Engineer: The target is a DUF4258 domain-containing protein from Micrococcaceae: MELKISSHALSRIQQRGISEQQVNEVFTEHRRLMSYESKDAAGRWVYMVEIGERKLMVVTFPAIEDAAPNATITVITAYWH

The starting binder is a nanobody: EVQLVESGGGLVQAGGSLRLFCAASGFLPSNYVSAWLRQAPGKRREWVALILPDGSTDYADSVKDRFTISRDNAKNTVSLQMNSLKPEDTAIYFCARKRSGFKQLWGQGTQVTVSS

Predicted starting complex, target first:
Amino acid sequence: MELKISSHALSRIQQRGISEQQVNEVFTEHRRLMSYESKDAAGRWVYMVEIGERKLMVVTFPAIEDAAPNATITVITAYWH
Amino acid sequence: EVQLVESGGGLVQAGGSLRLFCAASGFLPSNYVSAWLRQAPGKRREWVALILPDGSTDYADSVKDRFTISRDNAKNTVSLQMNSLKPEDTAIYFCARKRSGFKQLWGQGTQVTVSS
Repeated sequence: MELKISSHALSRIQQRGISEQQVNEVFTEHRRLMSYESKDAAGRWVYMVEIGERKLMVVTFPAIEDAAPNATITVITAYWH
Repeated sequence: EVQLVESGGGLVQAGGSLRLFCAASGFLPSNYVSAWLRQAPGKRREWVALILPDGSTDYADSVKDRFTISRDNAKNTVSLQMNSLKPEDTAIYFCARKRSGFKQLWGQGTQVTVSS
């Protein structure tokens, strides 16, 4: 599985002080503390990811657990808790 | 199969307090992350409070200093004390628990309604 982040989305994420490597931690299962599906857009999922002492919210489509092998996961946005 | 059941919801006037409880139907180890989330009508679901296995807690900014999450490992319960309630706190509140390598558990939700 690989992440897809548009240039525009990545620029906004980096302005919030979030690196692409930190966003990639959403793939590390034991760092995913909590998750839920977003009601506003079917198939979008919110992950709370532990990064040191901070918590990073990463919004994806589709859910990581539902993705096929070799699937691309789109990162919609990310922000610090 | 363990299930979570929320209780303690209801109708309360603004400025009032409620305490929510989340019970597990069976044994859960103490190494679960436990959380409360909420969803108001027409709004996206949001997390409210979190307690880690080590007992450390975290809160959404909108509830900080008004809400307190706690866990009783002996009783397998997690609670949410909600003080200084506002109409904006009106929502269905959900308990969730997560352990690495296991699927996340959810309760059915309990309604909290805060009248002005």

Where does it sit?

Analyst: On the target's strand from Leu33 to Glu37, reaching helical Glu29 and His30, strand residues Met48 and Lys55, and terminal His81. Binder framework residues Leu37, Arg45 and Trp106 meet target Tyr36, and the CDR loops join in. Numbering is sequential along each chain, with no antibody scheme. All structures and binding effects here are computed, not measured.

Engineer: With Leu50Phe+Arg97Phe+Ser100Leu, how does the binder compare with the start?

Analyst: It is predicted to bind worse, with no reliable pose. In CDR2, Leu50 rests on target Met48 and Lys55. In CDR3, Arg97 grazes target Met34, while Ser100 hydrogen-bonds to Glu29 and touches His30. Leucine cannot make that bond and phenylalanine may crowd the strands, but the effects are inseparable.

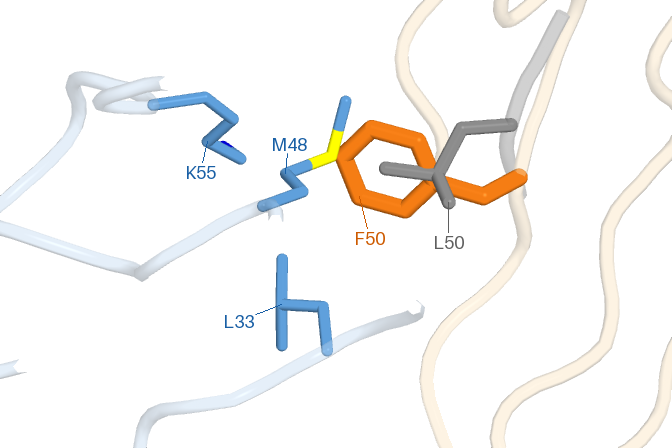
Leu50Phe beside target Leu33, Met48 and Lys55, with the old side chain gray, the new orange and the target blue. Only one of the repeated predictions is pictured each time, with dashes for its possible hydrogen bonds; the text counts only contacts that most of the models share.

Engineer: If the start acquires Gln104Met, which way does binding move?

Analyst: Sharply downward, by prediction, and the pose becomes uncertain. CDR3's Gln104 lies against target Met34 and hydrogen-bonds to the Ser35 backbone. Methionine lacks the amide, which may matter in this background.

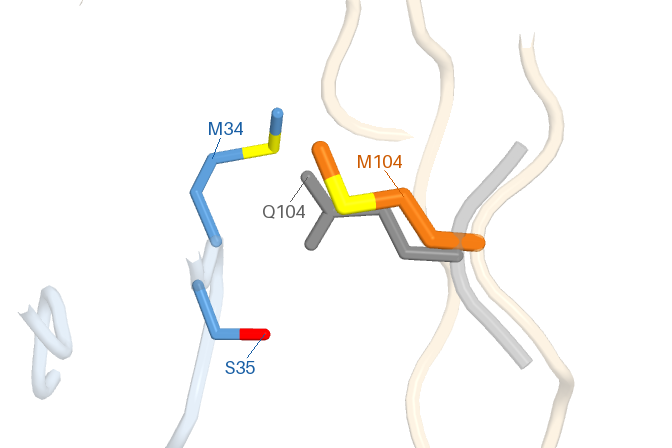
Gln104Met near target Met34 and Ser35.

Engineer: Is Leu50Val+Asp58Phe likely to hurt the interaction?

Analyst: Yes, badly in the prediction, leaving no dependable pose. CDR2's Asp58 makes a salt bridge with target Lys55 and a hydrogen bond to His81. Phenylalanine offers neither, and valine shortens the reach toward Met48. Either could contribute.

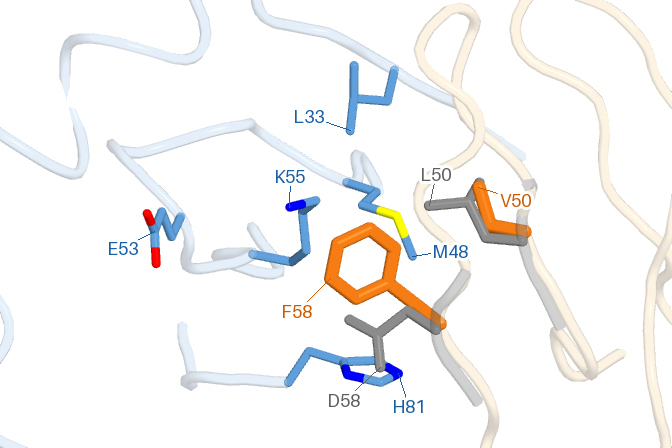
Leu50Val and Asp58Phe near target Met48, Lys55 and His81.

Engineer: How does Leu50Ile+Phe102Trp change affinity?

Analyst: It raises predicted affinity greatly, making this the current lead. Ile50 keeps target Met48 but leaves Lys55, neither ring at CDR3 position 102 has a steady contact, and binder Arg44 loses its salt bridge to Asp40. The contacts don't explain the gain or say which edit supplies it.

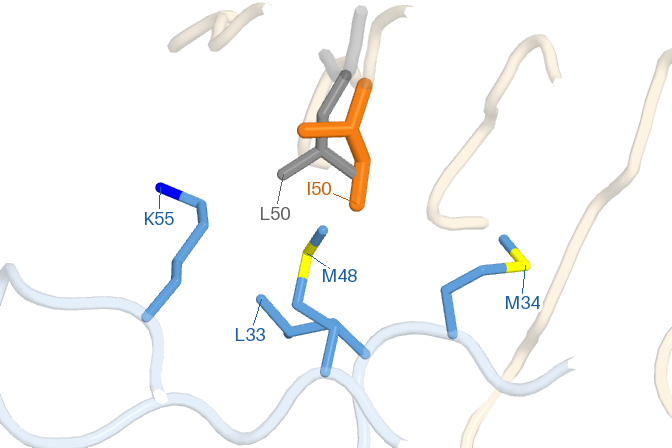
Leu50Ile among target Leu33, Met34, Met48 and Lys55.

Engineer: Should I expect Lys98Tyr+Ser100His to boost binding?

Analyst: No, expect a steep decline and no trustworthy pose. Both CDR3 residues engage target Glu29, Lys98 by a salt bridge and Ser100 by a hydrogen bond. Two rings may fit poorly against that helix.

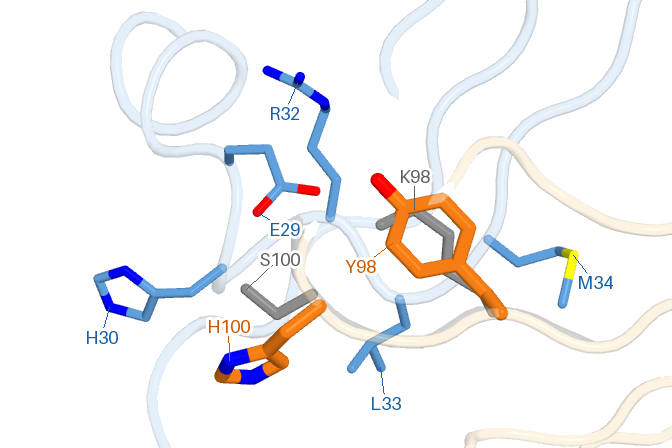
Lys98Tyr and Ser100His laid onto the earlier pose, near target Glu29 and His30.

Engineer: Does Ser100Thr make the association less stable?

Analyst: Yes, much less in the model. Threonine touches target Glu29 and His30 but loses serine's hydrogen bond. Binder Arg44 regains Asp40, while Arg45 loses its backbone bond to Ser38 and Trp47 leaves Tyr36. The added methyl may shift how this lead sits.

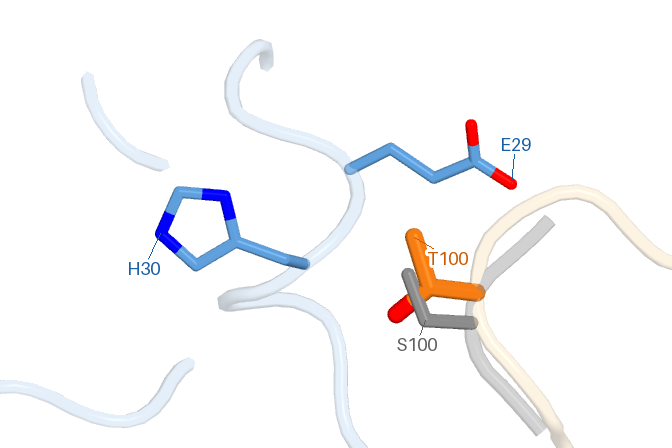
Ser100Thr beside target Glu29 and His30.

Engineer: How does Ile50Thr+Lys98Arg compare with the current lead?

Analyst: Predicted binding is far worse, and no clear pose emerges. Threonine puts a hydroxyl where Ile50 meets the greasy target Met48. Arginine keeps the charge that pairs Lys98 with Glu29 but changes its shape. Either may be responsible.

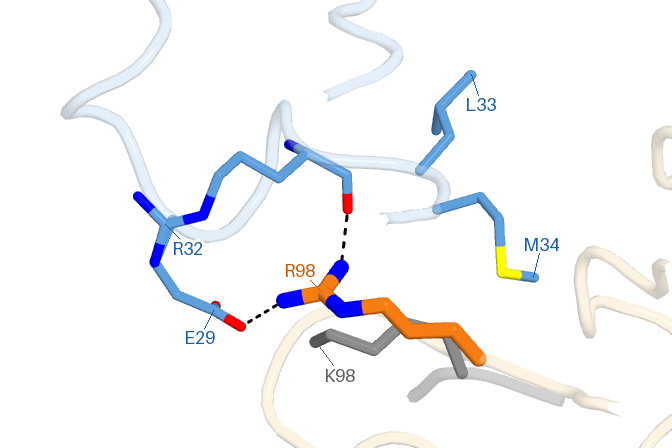
Lys98Arg near target Glu29, Arg32, Leu33 and Met34.

Engineer: Suppose the lead acquires Tyr32Arg. Where does binding go?

Analyst: Far down, the model says. Neither side chain at this CDR1 position holds a steady contact, so the effect looks indirect. Binder Lys98 trades its Glu29 salt bridge for the backbone of target Arg32, and Trp102 reaches target Arg32 and Ile64. Binder Arg45 loses its hold on Ser38 and Lys39.

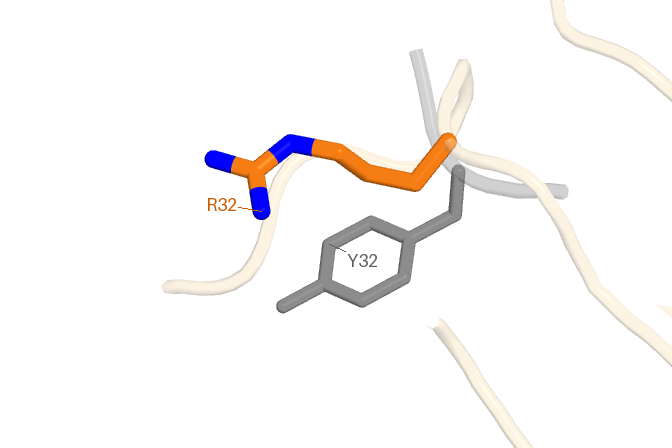
Tyr32Arg, with no target residue close enough to draw.

Engineer: Would Leu52Pro+Ala96Tyr hurt the interaction?

Analyst: Yes, severe harm is predicted, without a settled pose. CDR2's Leu52 only brushes target Leu33, Glu50 and Lys55, but proline could distort the loop. CDR3's Ala96 sits against target Met34, where tyrosine may not fit.

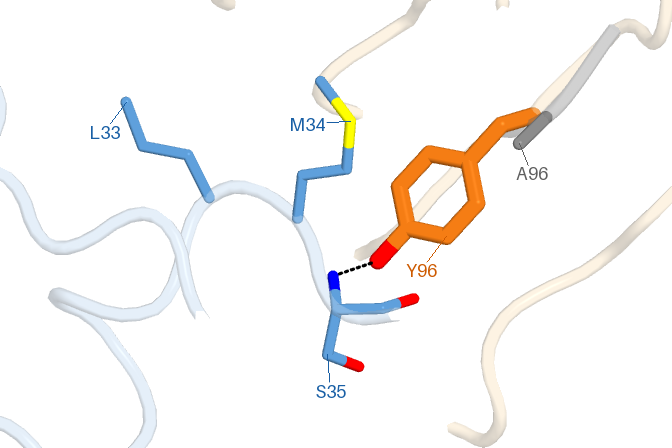
Ala96Tyr beside target Leu33, Met34 and Ser35.

Engineer: What does Leu28Ile+Ser100Thr+Gln104Met do to affinity?

Analyst: It lowers computed affinity greatly. CDR1 position 28 stays off the target. Thr100 keeps only His30 and Met104 only Met34, so the hydrogen bonds to target Glu29 and Ser35 go. Binder Ile50 gains Met34 as Ala96 loses it, which may be too little compensation.

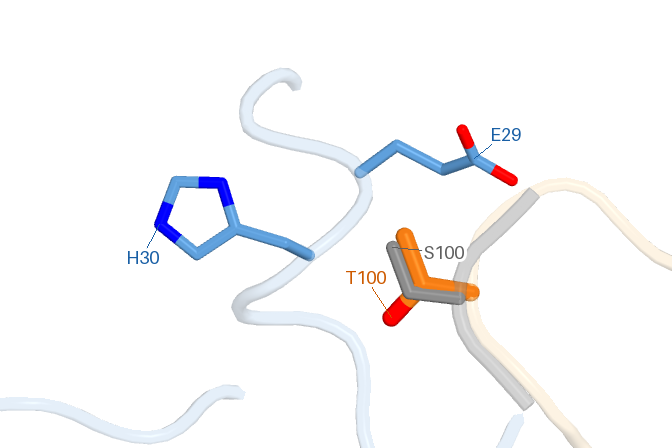
Ser100Thr near target Glu29 and His30.

Engineer: Should I expect a boost from Tyr32Arg+Ser100Thr+Gln104Met?

Analyst: Yes, a boost is predicted, and this becomes the current lead. Binder Arg32 has no steady contact, Thr100 grazes target Glu29, and Met104 lies on Met34. The hydrogen bonds from positions 100 and 104 go, as does Lys98's salt bridge. Binder Ile50 moves from Met48 to Leu33, Trp47 gains Met34 as Ala96 loses it, and Arg45 packs against Ser38. Each edit failed alone in an earlier design, so they seem to depend on one another, perhaps through repacking along the strand.

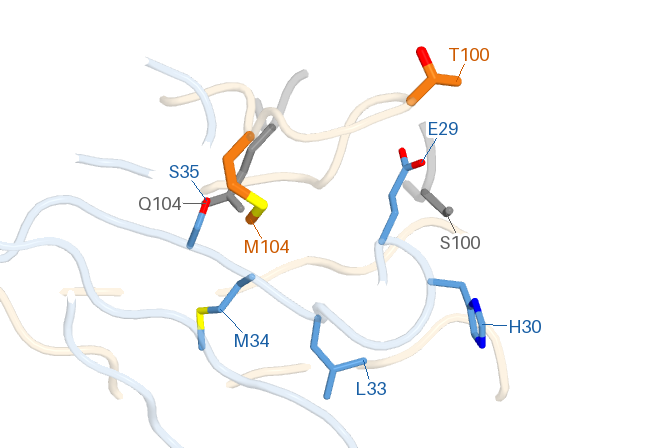
Ser100Thr and Gln104Met near target Glu29, His30, Met34 and Ser35.

Engineer: Does Trp102Arg destabilize the association?

Analyst: Yes, the modelled association is far less stable and its pose unresolved. In the current lead, Trp102 nestles against target Arg32, Ile64 and Glu65. Arginine might pair with the glutamate, but it lacks the broad ring and brings positive charge near target Arg32.

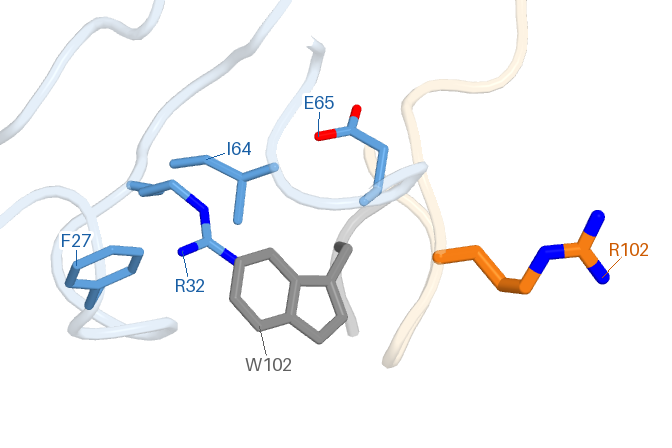
Trp102Arg laid onto the earlier pose, near target Phe27, Arg32, Ile64 and Glu65.

Engineer: Following Tyr59Arg, how does the binder compare?

Analyst: It is predicted to bind comparably, so the lead stands. This CDR2 residue hydrogen-bonds to target His81 through its backbone, which arginine preserves, and binder Asp58 adds packing on His81. The side chain seems to matter little.

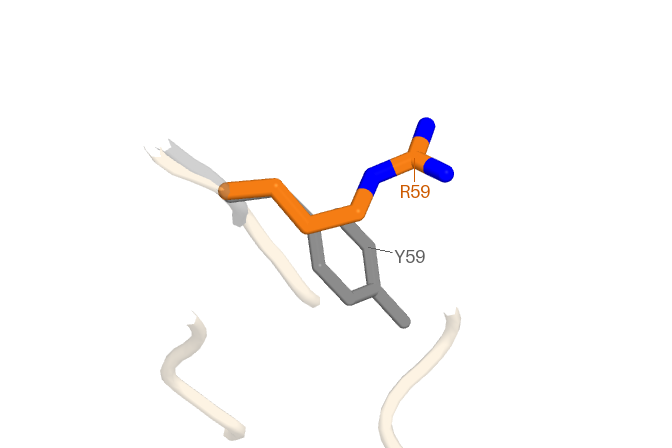
Tyr59Arg, with no target residue near enough to show.

Engineer: If the lead takes Leu28Ile, which way does binding move?

Analyst: Upward, by prediction, and the edit is carried forward. Position 28 still has no steady contact, but binder Val33 gains target Leu33, Lys98 bonds to the Glu29 backbone, and Gly101's backbone bonds to target Arg32. Branching near the backbone may reshape CDR1 and help seat CDR3.

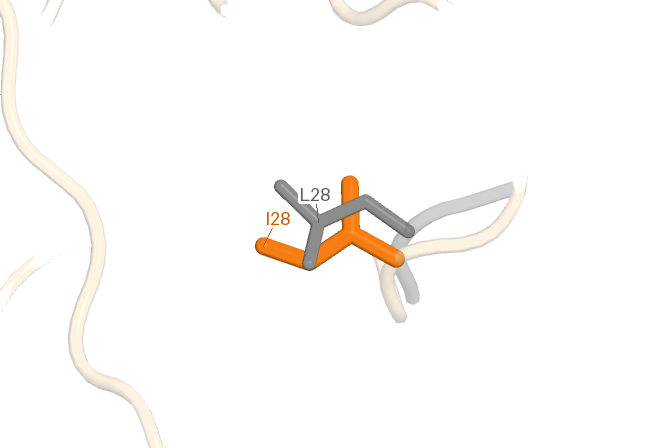
Leu28Ile, with no target residue within drawing range.

Engineer: Is Ala35Ile+Trp102Thr likely to hurt?

Analyst: Yes, the predicted loss is large, with no credible pose. Trp102 now contacts target Phe27, Arg32, Tyr47, Ile64 and Glu65, and its backbone bonds to Ser35. Threonine probably cannot fill that space, while isoleucine may crowd target Met34 where CDR1's Ala35 fits.

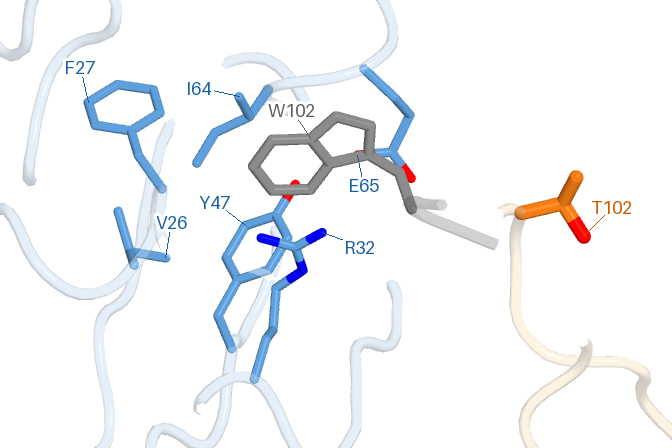
Trp102Thr laid onto the earlier pose, among target Phe27, Arg32, Tyr47, Ile64 and Glu65.

Engineer: How does Ile50Leu+Trp102Phe+Met104Gln change affinity?

Analyst: Restoring these starting residues lowers predicted affinity sharply. Leu50 touches target Lys55 instead of Leu33 and Met34. Phe102 keeps much of tryptophan's site but loses Phe27 and the Ser35 bond. Gln104 recovers its own Ser35 bond and Arg44 its salt bridge, while binder Arg45, Trp47 and Asp58 lose contacts with Ser38, Tyr36 and His81, respectively. The restored polar contacts apparently cannot offset those losses.

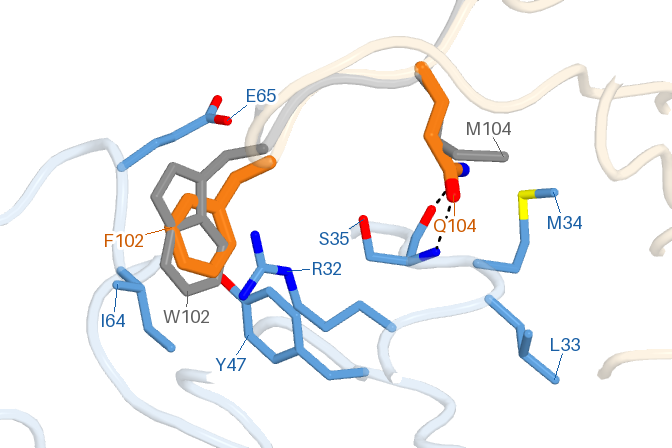
Trp102Phe and Met104Gln near target Arg32, Met34, Ser35, Tyr47 and Ile64.

Engineer: Should Leu52Ile+Asp58Met+Tyr59Ile boost binding?

Analyst: No, expect a large drop and an undetermined pose. Leu52 only skims target Leu33 and Glu50, and Tyr59 binds through its backbone. Losing Asp58's carboxylate beside Lys55 and His81 is the likeliest cause, though it isn't isolated.

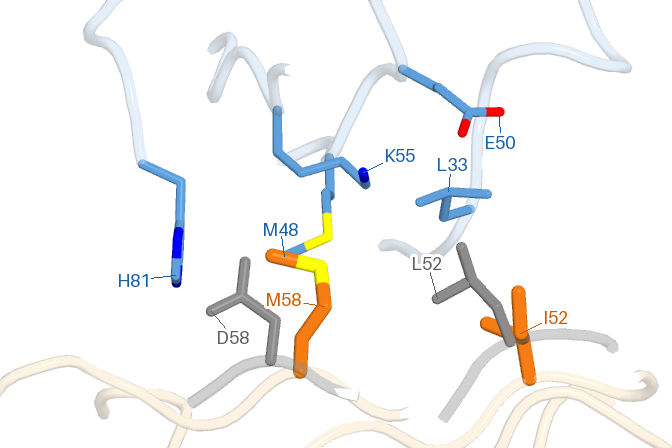
Leu52Ile and Asp58Met near target Leu33, Glu50, Lys55 and His81.

Engineer: Does Leu52Trp+Asp58Glu+Gly101Asp make the complex less stable?

Analyst: Yes, far less by computation, with no convincing pose. Glutamate keeps the charge for target Lys55 but is longer, and tryptophan adds bulk near Leu33. CDR3's Gly101 bonds through its backbone to target Glu29 and Arg32, so aspartate could strain the loop or repel Glu29.

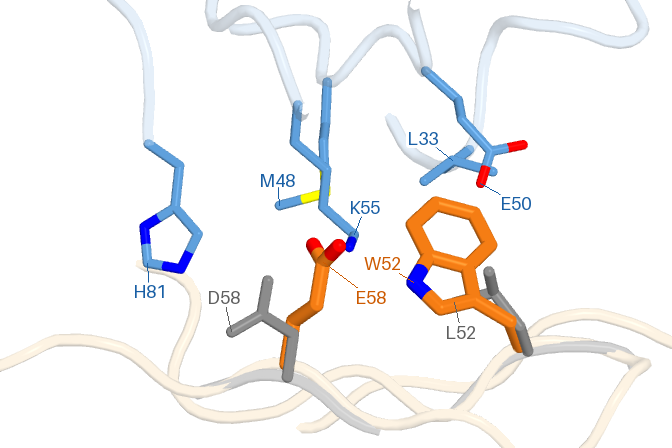
Leu52Trp and Asp58Glu laid onto the earlier pose, near target Leu33, Glu50, Lys55 and His81.

Engineer: How does Ala35Gln+Lys98Tyr compare with the current lead?

Analyst: It is predicted to bind far worse, and its placement is unreliable. Glutamine puts polar bulk against target Met34, and tyrosine removes the amine that bonds to the backbones of target Glu29 and Arg32. Both are plausible causes.

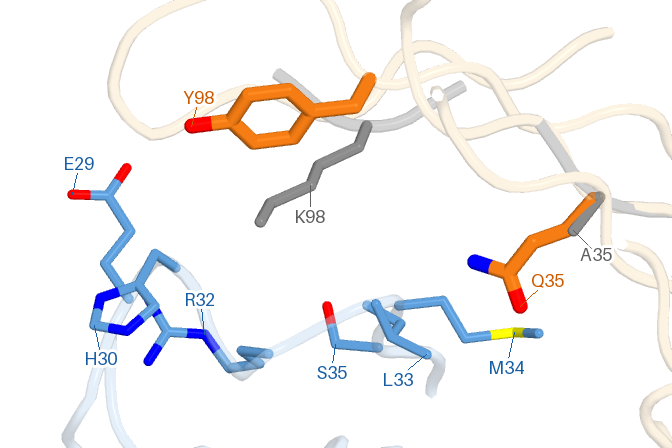
Ala35Gln and Lys98Tyr laid onto the earlier pose, near target Glu29, Arg32 and Met34.

Engineer: Which design comes out best?

Analyst: The one carrying Leu28Ile+Tyr32Arg+Leu50Ile+Ser100Thr+Phe102Trp+Gln104Met, with a confidently modelled interface and far better predicted binding than the start: EVQLVESGGGLVQAGGSLRLFCAASGFIPSNRVSAWLRQAPGKRREWVAIILPDGSTDYADSVKDRFTISRDNAKNTVSLQMNSLKPEDTAIYFCARKRTGWKMLWGQGTQVTVSS

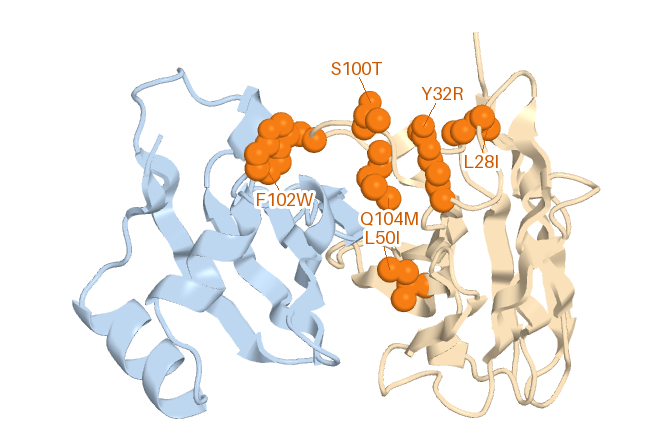
The final complex, with the target pale blue, the binder pale orange and changed side chains as orange spheres.

Engineer: What does this target want from a binder?

Analyst: The predictions favor nonpolar cover over target Leu33 and Met34, from binder Val33, Ala35, Trp47, Ile50 and Met104. They favor a large aromatic, Trp102, against target Phe27, Arg32, Tyr47, Ile64 and Glu65. Framework Leu37, Arg45, Trp47 and Trp106 surround target Tyr36, with Arg45 also bonding to the Ser38 backbone.

Polar anchors flank this core: binder Asp58 holds target Lys55 and His81, while Lys98 and the Gly101 backbone hold target Glu29 and Arg32. Position 59 accepts tyrosine or arginine.

The predictions argue against arginine at 102. They also disfavor bulk at 35 or 96 and replacing Asp58, Lys98 or Gly101, although those changes appear only in combinations. Finally, avoid judging edits out of context: binder Arg32, Thr100 and Met104 are favored together, and Ile28 helps that combination without a steady target contact of its own.